# Fitting a nanobody to a Brevundimonas antidote protein

A tyrosine on one of the target's helices was the landmark of this binding site, with two loops of the starting nanobody gathered around it. The target was a putative addiction module antidote protein from Brevundimonas, possibly just one domain of it.

Target sequence: MSGLGITIFDPAEALTDPECMAAYVDVVAEEAGDDAGEILGALGIAVRASGSATAVAMRAGLTLEELETALAKGAEPSFEAVLKIARGLGIRIRFAAKNDVRTGKGYG

Starting nanobody: QVQLVESGGGMVQPGGSLRLSCAASGFRFSFSVMHWVRRAPGKGPEWVSTIFPLGLEISYADSVEGRFTISRDNAKNTLYLQMNSLKPEDTALYYCAKEDNRVLSGEIDYWGQGTQVTVSS

The two are predicted to dock like this:
Amino acid sequence: MSGLGITIFDPAEALTDPECMAAYVDVVAEEAGDDAGEILGALGIAVRASGSATAVAMRAGLTLEELETALAKGAEPSFEAVLKIARGLGIRIRFAAKNDVRTGKGYG
Amino acid sequence: QVQLVESGGGMVQPGGSLRLSCAASGFRFSFSVMHWVRRAPGKGPEWVSTIFPLGLEISYADSVEGRFTISRDNAKNTLYLQMNSLKPEDTALYYCAKEDNRVLSGEIDYWGQGTQVTVSS
């Protein structure tokens, strides 16, 4: 019963949910340690999954060339560029304390 | 030392089914974009299917759409290809491939050895 492929056969409707993109980047960031390249790689994968790097660049306020340069292997984009790319993907960067466990207990 | 090991190939009659597996190790499988690529006798490689991490996106070549289903099991570091309604033109050596997830263009950096699928009457 591997029929789930039917829901994926229409690439024009295979839009990636921003919450799924944020969850993916967040998981990679949690395991990246000091390796910014892993996080940049995750942003690049999210851009590709969106189906239009041009649309992401436009929403980010970047040219497509600027987006591609920022996400190239070995690139060292400014933090501002990273913030813009996240905005173009429809996701927002938040900071959490290292010991902030999302368990739902009376942590307030 | 990235390793990709395909299995599950064999000989089947037209209309039959096979399920290919690719055991992955030496990299973060769950974060990687994975592909199936095939090579028919005397031809170059032909892209078959792609699956993104966390189900962000799945795609198929027109020639296999509706008949093949790609999937992954991140707990087992295994990629799958379910092939139904097989045709003689599906006869090929099937490779599992991974991208370098740091390259925006989606460049494949490792291939498996391939598993042979033969569809003949």

Every structure and effect on binding here is a computed prediction, presumably a reasonable guess, but not a measurement. Each variant carried one edit to the best design so far, called the parent. Residues are numbered sequentially along each chain, not by an antibody scheme, and CDR1, CDR2 and CDR3 are the nanobody's binding loops.

## CDR3 and the target's K73

With the starting design as the baseline, R102->W in CDR3 kept predicted affinity about level. The arginine had rested against the target's G37 and K73, and tryptophan also reached G41 and A72. But the pose shifted, and the losses included the salt bridge from the binder's D100 to target K73. Gains and losses may have cancelled, and the parent stayed.

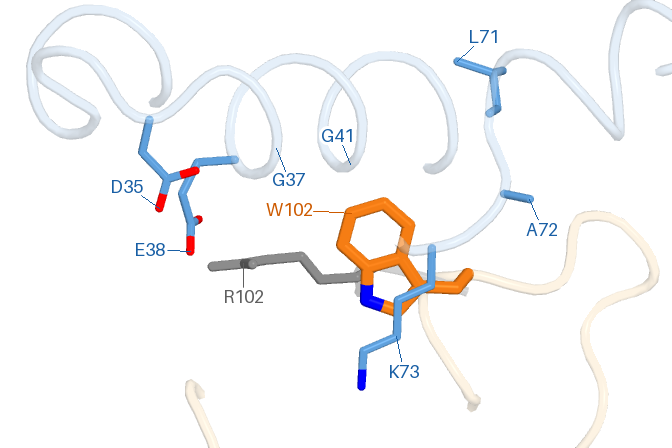
R102->W near target G37, G41, A72 and K73, with the old side chain gray, the new one orange and target residues blue. Only one of the repeated predictions is pictured each time, with dashes for its possible hydrogen bonds; the description keeps to bonds found in a majority of the models.

With D100->Y, also in CDR3, predicted binding weakened. Aspartate had paired its negative charge with the target's K73, which a neutral tyrosine cannot do. The variant could not be placed reliably on the target, so its new contacts were unknown.

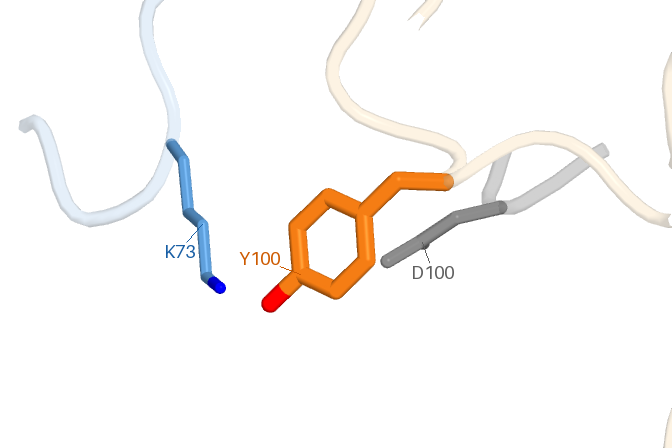
D100->Y beside target K73.

Following D100->M, modelled binding was sharply reduced. Methionine also removed the charge facing target K73, and again the pose was uncertain. Both an aromatic ring and a flexible chain had fared worse, suggesting that this position benefited from a short, acidic side chain. D100 stayed.

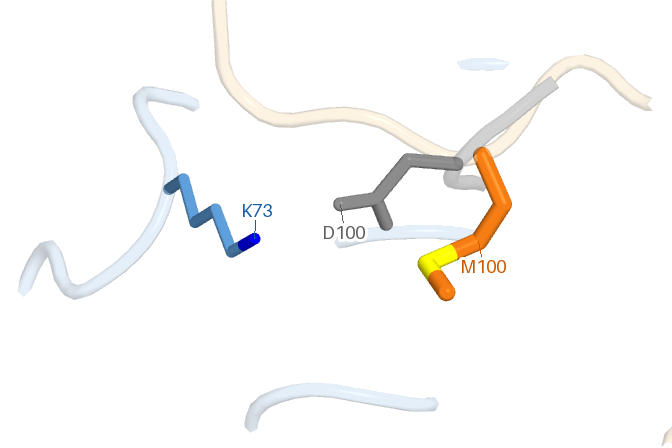
D100->M and target K73, with the variant laid onto the parent's pose.

## The edge of CDR2 and the helical patch under CDR3

Relative to the parent, S59->M in CDR2 lowered predicted affinity. Serine had only grazed the target's I8, and the methionine variant had no dependable pose. The longer chain may have been hard to accommodate, but the contacts did not explain the drop.

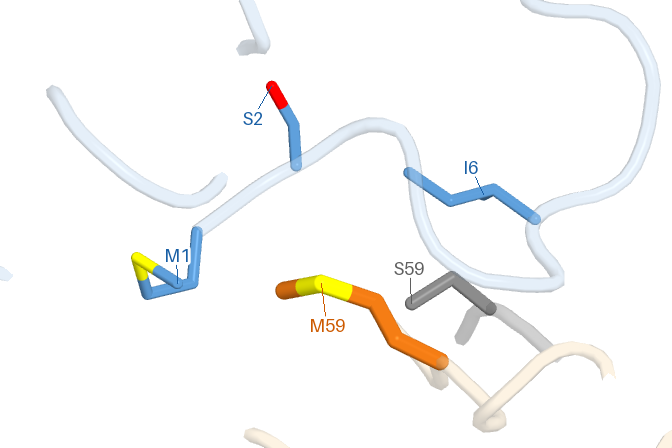
S59->M with target M1, S2 and I6.

With L104->F in CDR3, predicted binding improved. Leucine had sat against the target's G44, R48, E68 and L71. Phenylalanine kept those neighbours and, as the pose shifted, added V47 and L67. A helical glycine such as G44 leaves room on the surface, and the broad ring plausibly covered that space more fully. This variant became the parent.

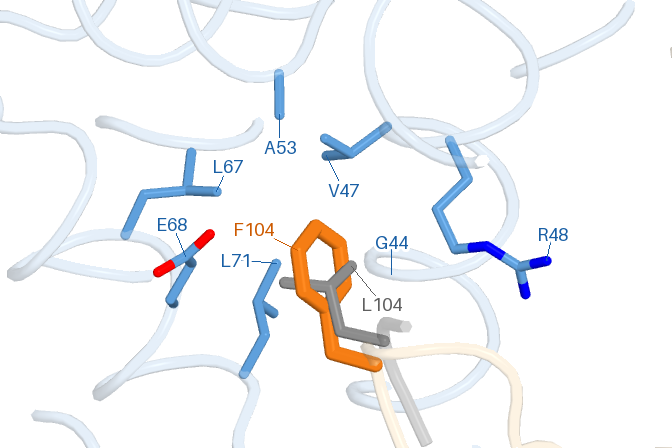
L104->F among target G44, V47, R48, L67, E68 and L71.

## CDR2 beside the target's C20 and M21

Following L56->Y in CDR2, computed binding was greatly reduced. Leucine had nestled among the target's C20, M21, Y24 and A49, a largely hydrophobic group. Tyrosine is longer and ends in a hydroxyl, so it may have been too bulky or too polar there, though no trustworthy pose emerged to show which.

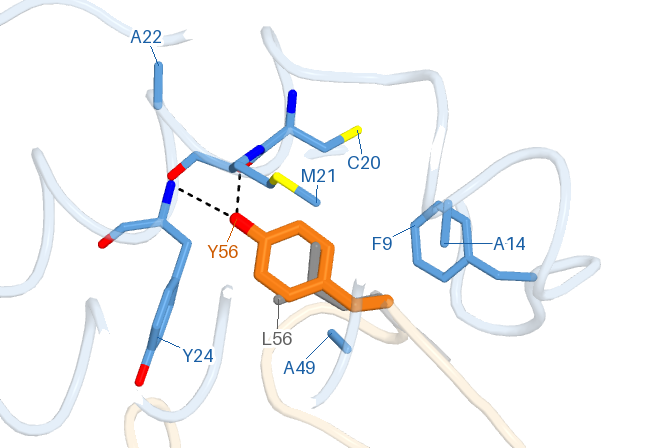
L56->Y near target C20, M21, Y24 and A49.

Against the same parent, L56->V lowered expected affinity. Valine is hydrophobic but a carbon shorter than leucine, and it held no consistent contact with the target. Together with the tyrosine result, this suggested that reach and shape mattered as well as greasiness. L56 was retained.

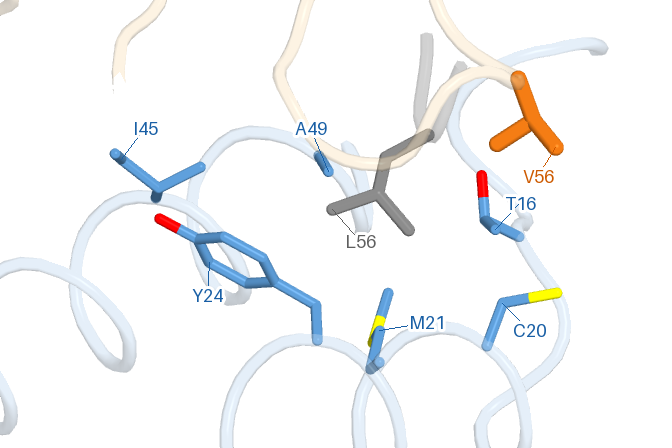
L56->V near target T16, C20, M21, Y24 and A49.

With E57->G, next along CDR2, modelled binding improved. Glutamate had only brushed the target's A49, and glycine made no lasting contact, so the contacts did not account for the gain. Shedding an unpaired charge or freeing the backbone beside the binder's L56 might have helped. The edit was carried forward alongside F104.

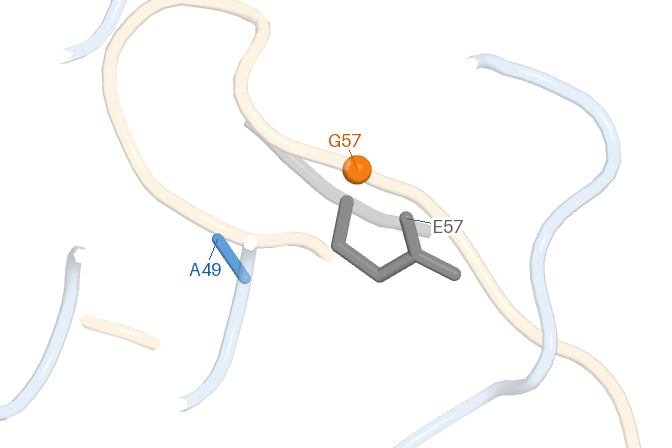
E57->G beside target A49.

## The binder's rings and the target's helices

Following F104->L, which restored the original CDR3 residue, predicted binding was reduced. Leucine still met the target's G44, R48, E68 and L71 but no longer reached V47, and the binder's H35 lost touch with target I8. Phenylalanine had now been favored both with and without G57, and it stayed.

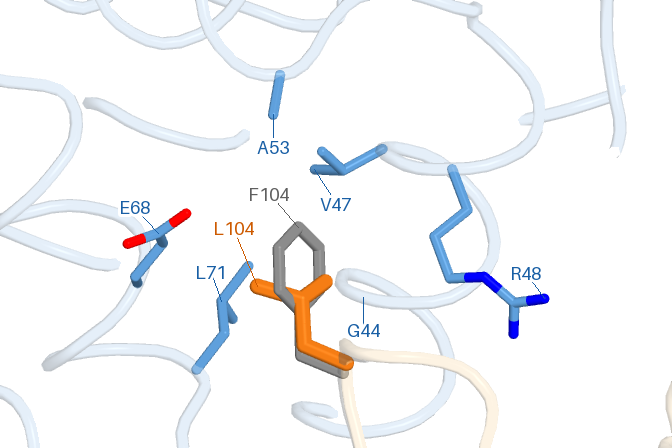
F104->L among target G44, V47, R48, E68 and L71.

With the parent as the baseline, P53->G in CDR2 lowered computed affinity steeply. Proline had spanned the target's Y24 and I45, whereas glycine only skimmed Y24. A hydrogen bond gained between the binder's R28 and the backbone of target E31 did not compensate. Proline offers a nonpolar ring and restricts the backbone, and losing both probably contributed.

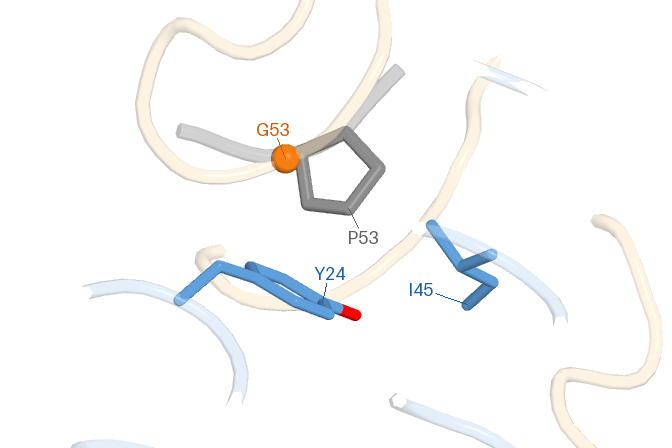
P53->G with target Y24 and I45.

With F31->V in CDR1, predicted binding weakened. Valine still touched the target's V27, V28 and E31, but this position's backbone hydrogen bond to target Y24 disappeared as the pose shifted. Some contacts formed elsewhere, while the binder's F52 parted from target R48 and its P53 from target I45. The ring may have helped seat the neighbouring loop as well as its own, and F31 was kept.

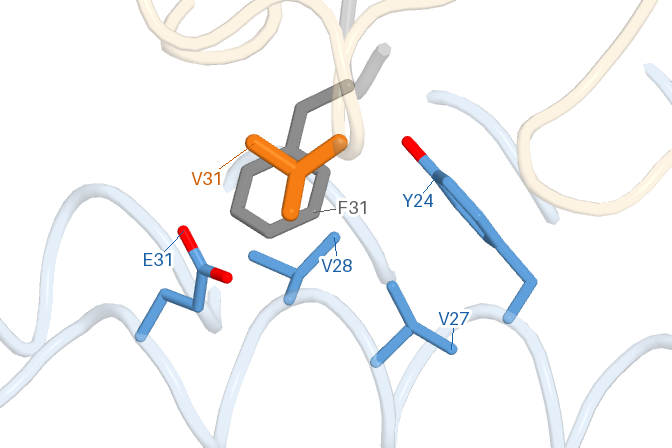
F31->V near target Y24, V27, V28 and E31.

Following L54->M in CDR2, modelled binding was enhanced. Leucine had lain against the target's Y24 and V27, and methionine held both while extending to A23. Its unbranched, flexible chain probably followed the helix surface more closely while staying hydrophobic. M54 joined G57 and F104 in the parent.

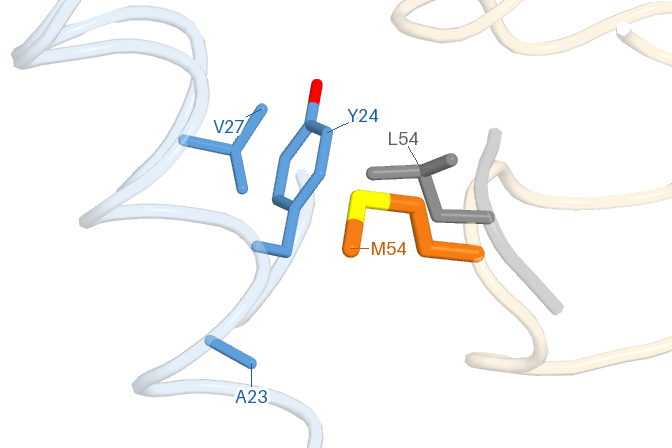
L54->M beside target A23, Y24 and V27.

## The target's N-terminal stretch and the length of CDR3

Compared with that parent, T50->V in CDR2 left predicted affinity near baseline. Swapping threonine's hydroxyl for a methyl turned a glancing contact with the target's I8 into a fuller one. That suited a hydrophobic neighbour but apparently added too little to matter, and T50 stayed.

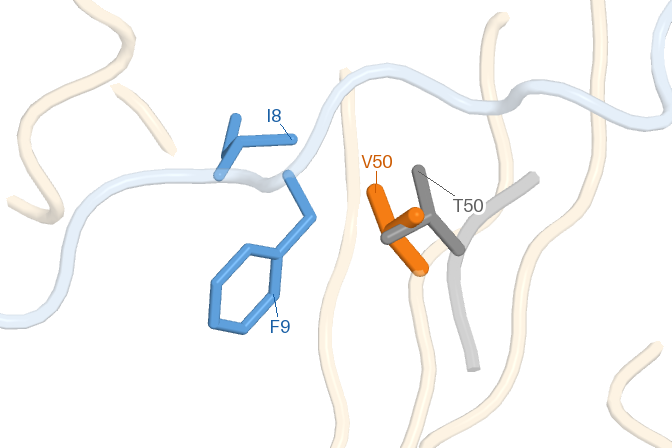
T50->V with target I8 and F9.

With N101->L in CDR3, computed binding weakened. Leucine kept asparagine's contact with the target's I45 and also pressed against target E38, which lost its salt bridge to the binder's R102. A nonpolar group beside that carboxylate may have cost more than the added contact was worth, so the edit was dropped.

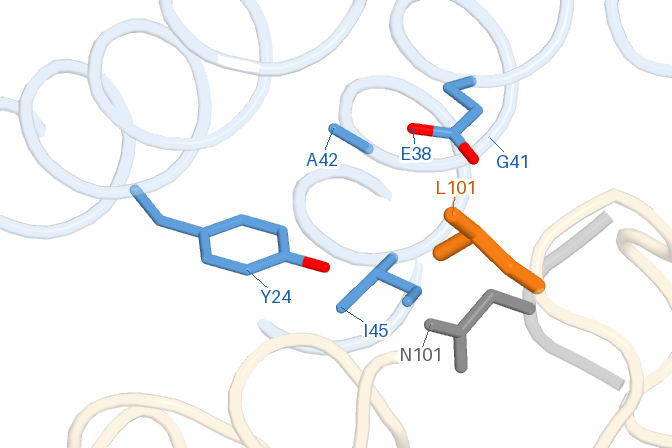
N101->L near target E38, G41, A42 and I45.

Following V103->P in CDR3, predicted binding was reduced. Valine had leaned on the target's K73, while proline made only faint contact with G41, G44, I45 and R48. The binder's R102 gained a hydrogen bond to the backbone of target A72 but lost its salt bridges to D35 and E38, and the binder's N101 left target I45. Proline's constrained backbone probably reshaped the loop, and V103 stayed.

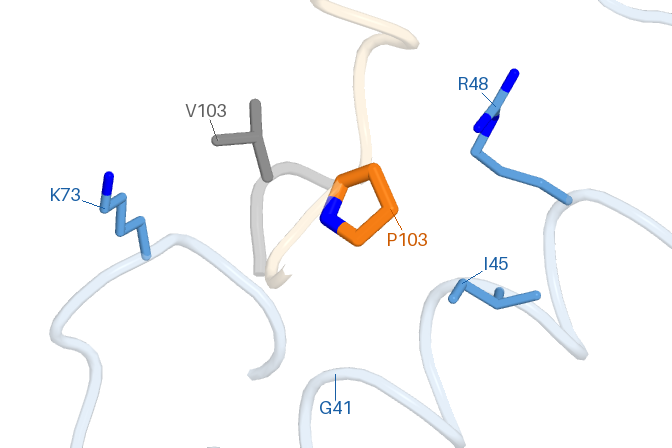
V103->P with target G41, I45, R48 and K73.

Set against the parent, I108->F in CDR3 lowered modelled affinity. Isoleucine had met the target's I8, whereas phenylalanine lay against L4 and I6. Elsewhere, the binder's W47 picked up target I6, and its N101 lost target I45. The larger ring seemed to rearrange contacts along this stretch without improving the fit, and it was not kept.

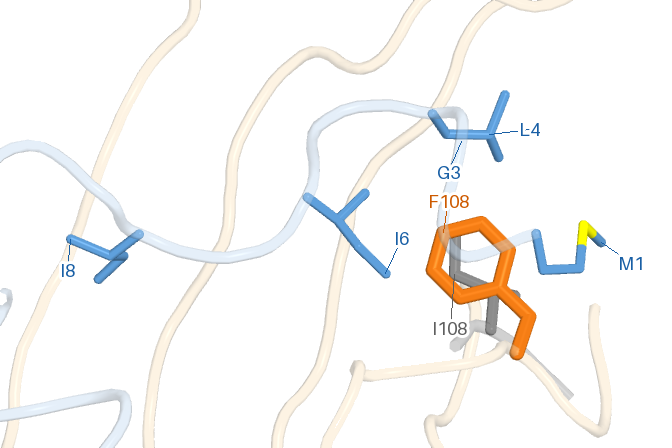
I108->F near target L4, I6 and I8.

## The whole interface

The best design combined L54->M, E57->G and L104->F, and was predicted to bind far better than the starting nanobody, with a confidently modelled interface.

Final nanobody: QVQLVESGGGMVQPGGSLRLSCAASGFRFSFSVMHWVRRAPGKGPEWVSTIFPMGLGISYADSVEGRFTISRDNAKNTLYLQMNSLKPEDTALYYCAKEDNRVFSGEIDYWGQGTQVTVSS

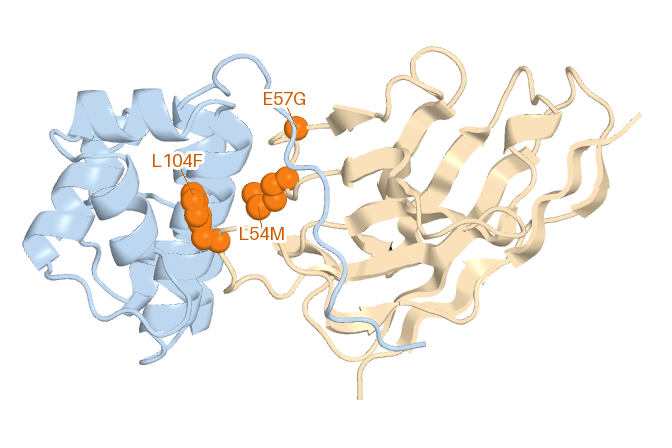
The final complex, with the target pale blue, the binder pale orange and the side chains changed by L54->M, E57->G and L104->F as orange spheres.

The predictions favored closely fitted hydrophobic side chains against the target's helices. Around target Y24, that meant an aromatic ring at binder position 31, proline at 53, a flexible methionine at 54 and leucine at 56, with glycine preferred to glutamate at 57. The patch at target G44, V47 and L71 favored phenylalanine over leucine at binder position 104. The binder's V33 and F52, neither of them edited, covered target I45, while its H35, W47 and I108 met target I8.

Charge pairs surrounded this core: binder D100 with target K73, R102 with target D35 and E38, R28 with target E31, and E99 with target R48. The case for an acid at 100 was the strongest. Tryptophan had been tolerated at 102 in the starting design, and positions 28 and 99 were never varied.

On the binder, the predictions disfavored removing the charge at 100, shrinking 31 or 53, resizing 56, adding bulk at 59 or 108, and placing leucine at 101 or proline at 103. Extra contact alone was not enough. Where it accompanied a predicted gain, a modestly longer or broader side chain kept its old partners and reached a little farther along the same surface.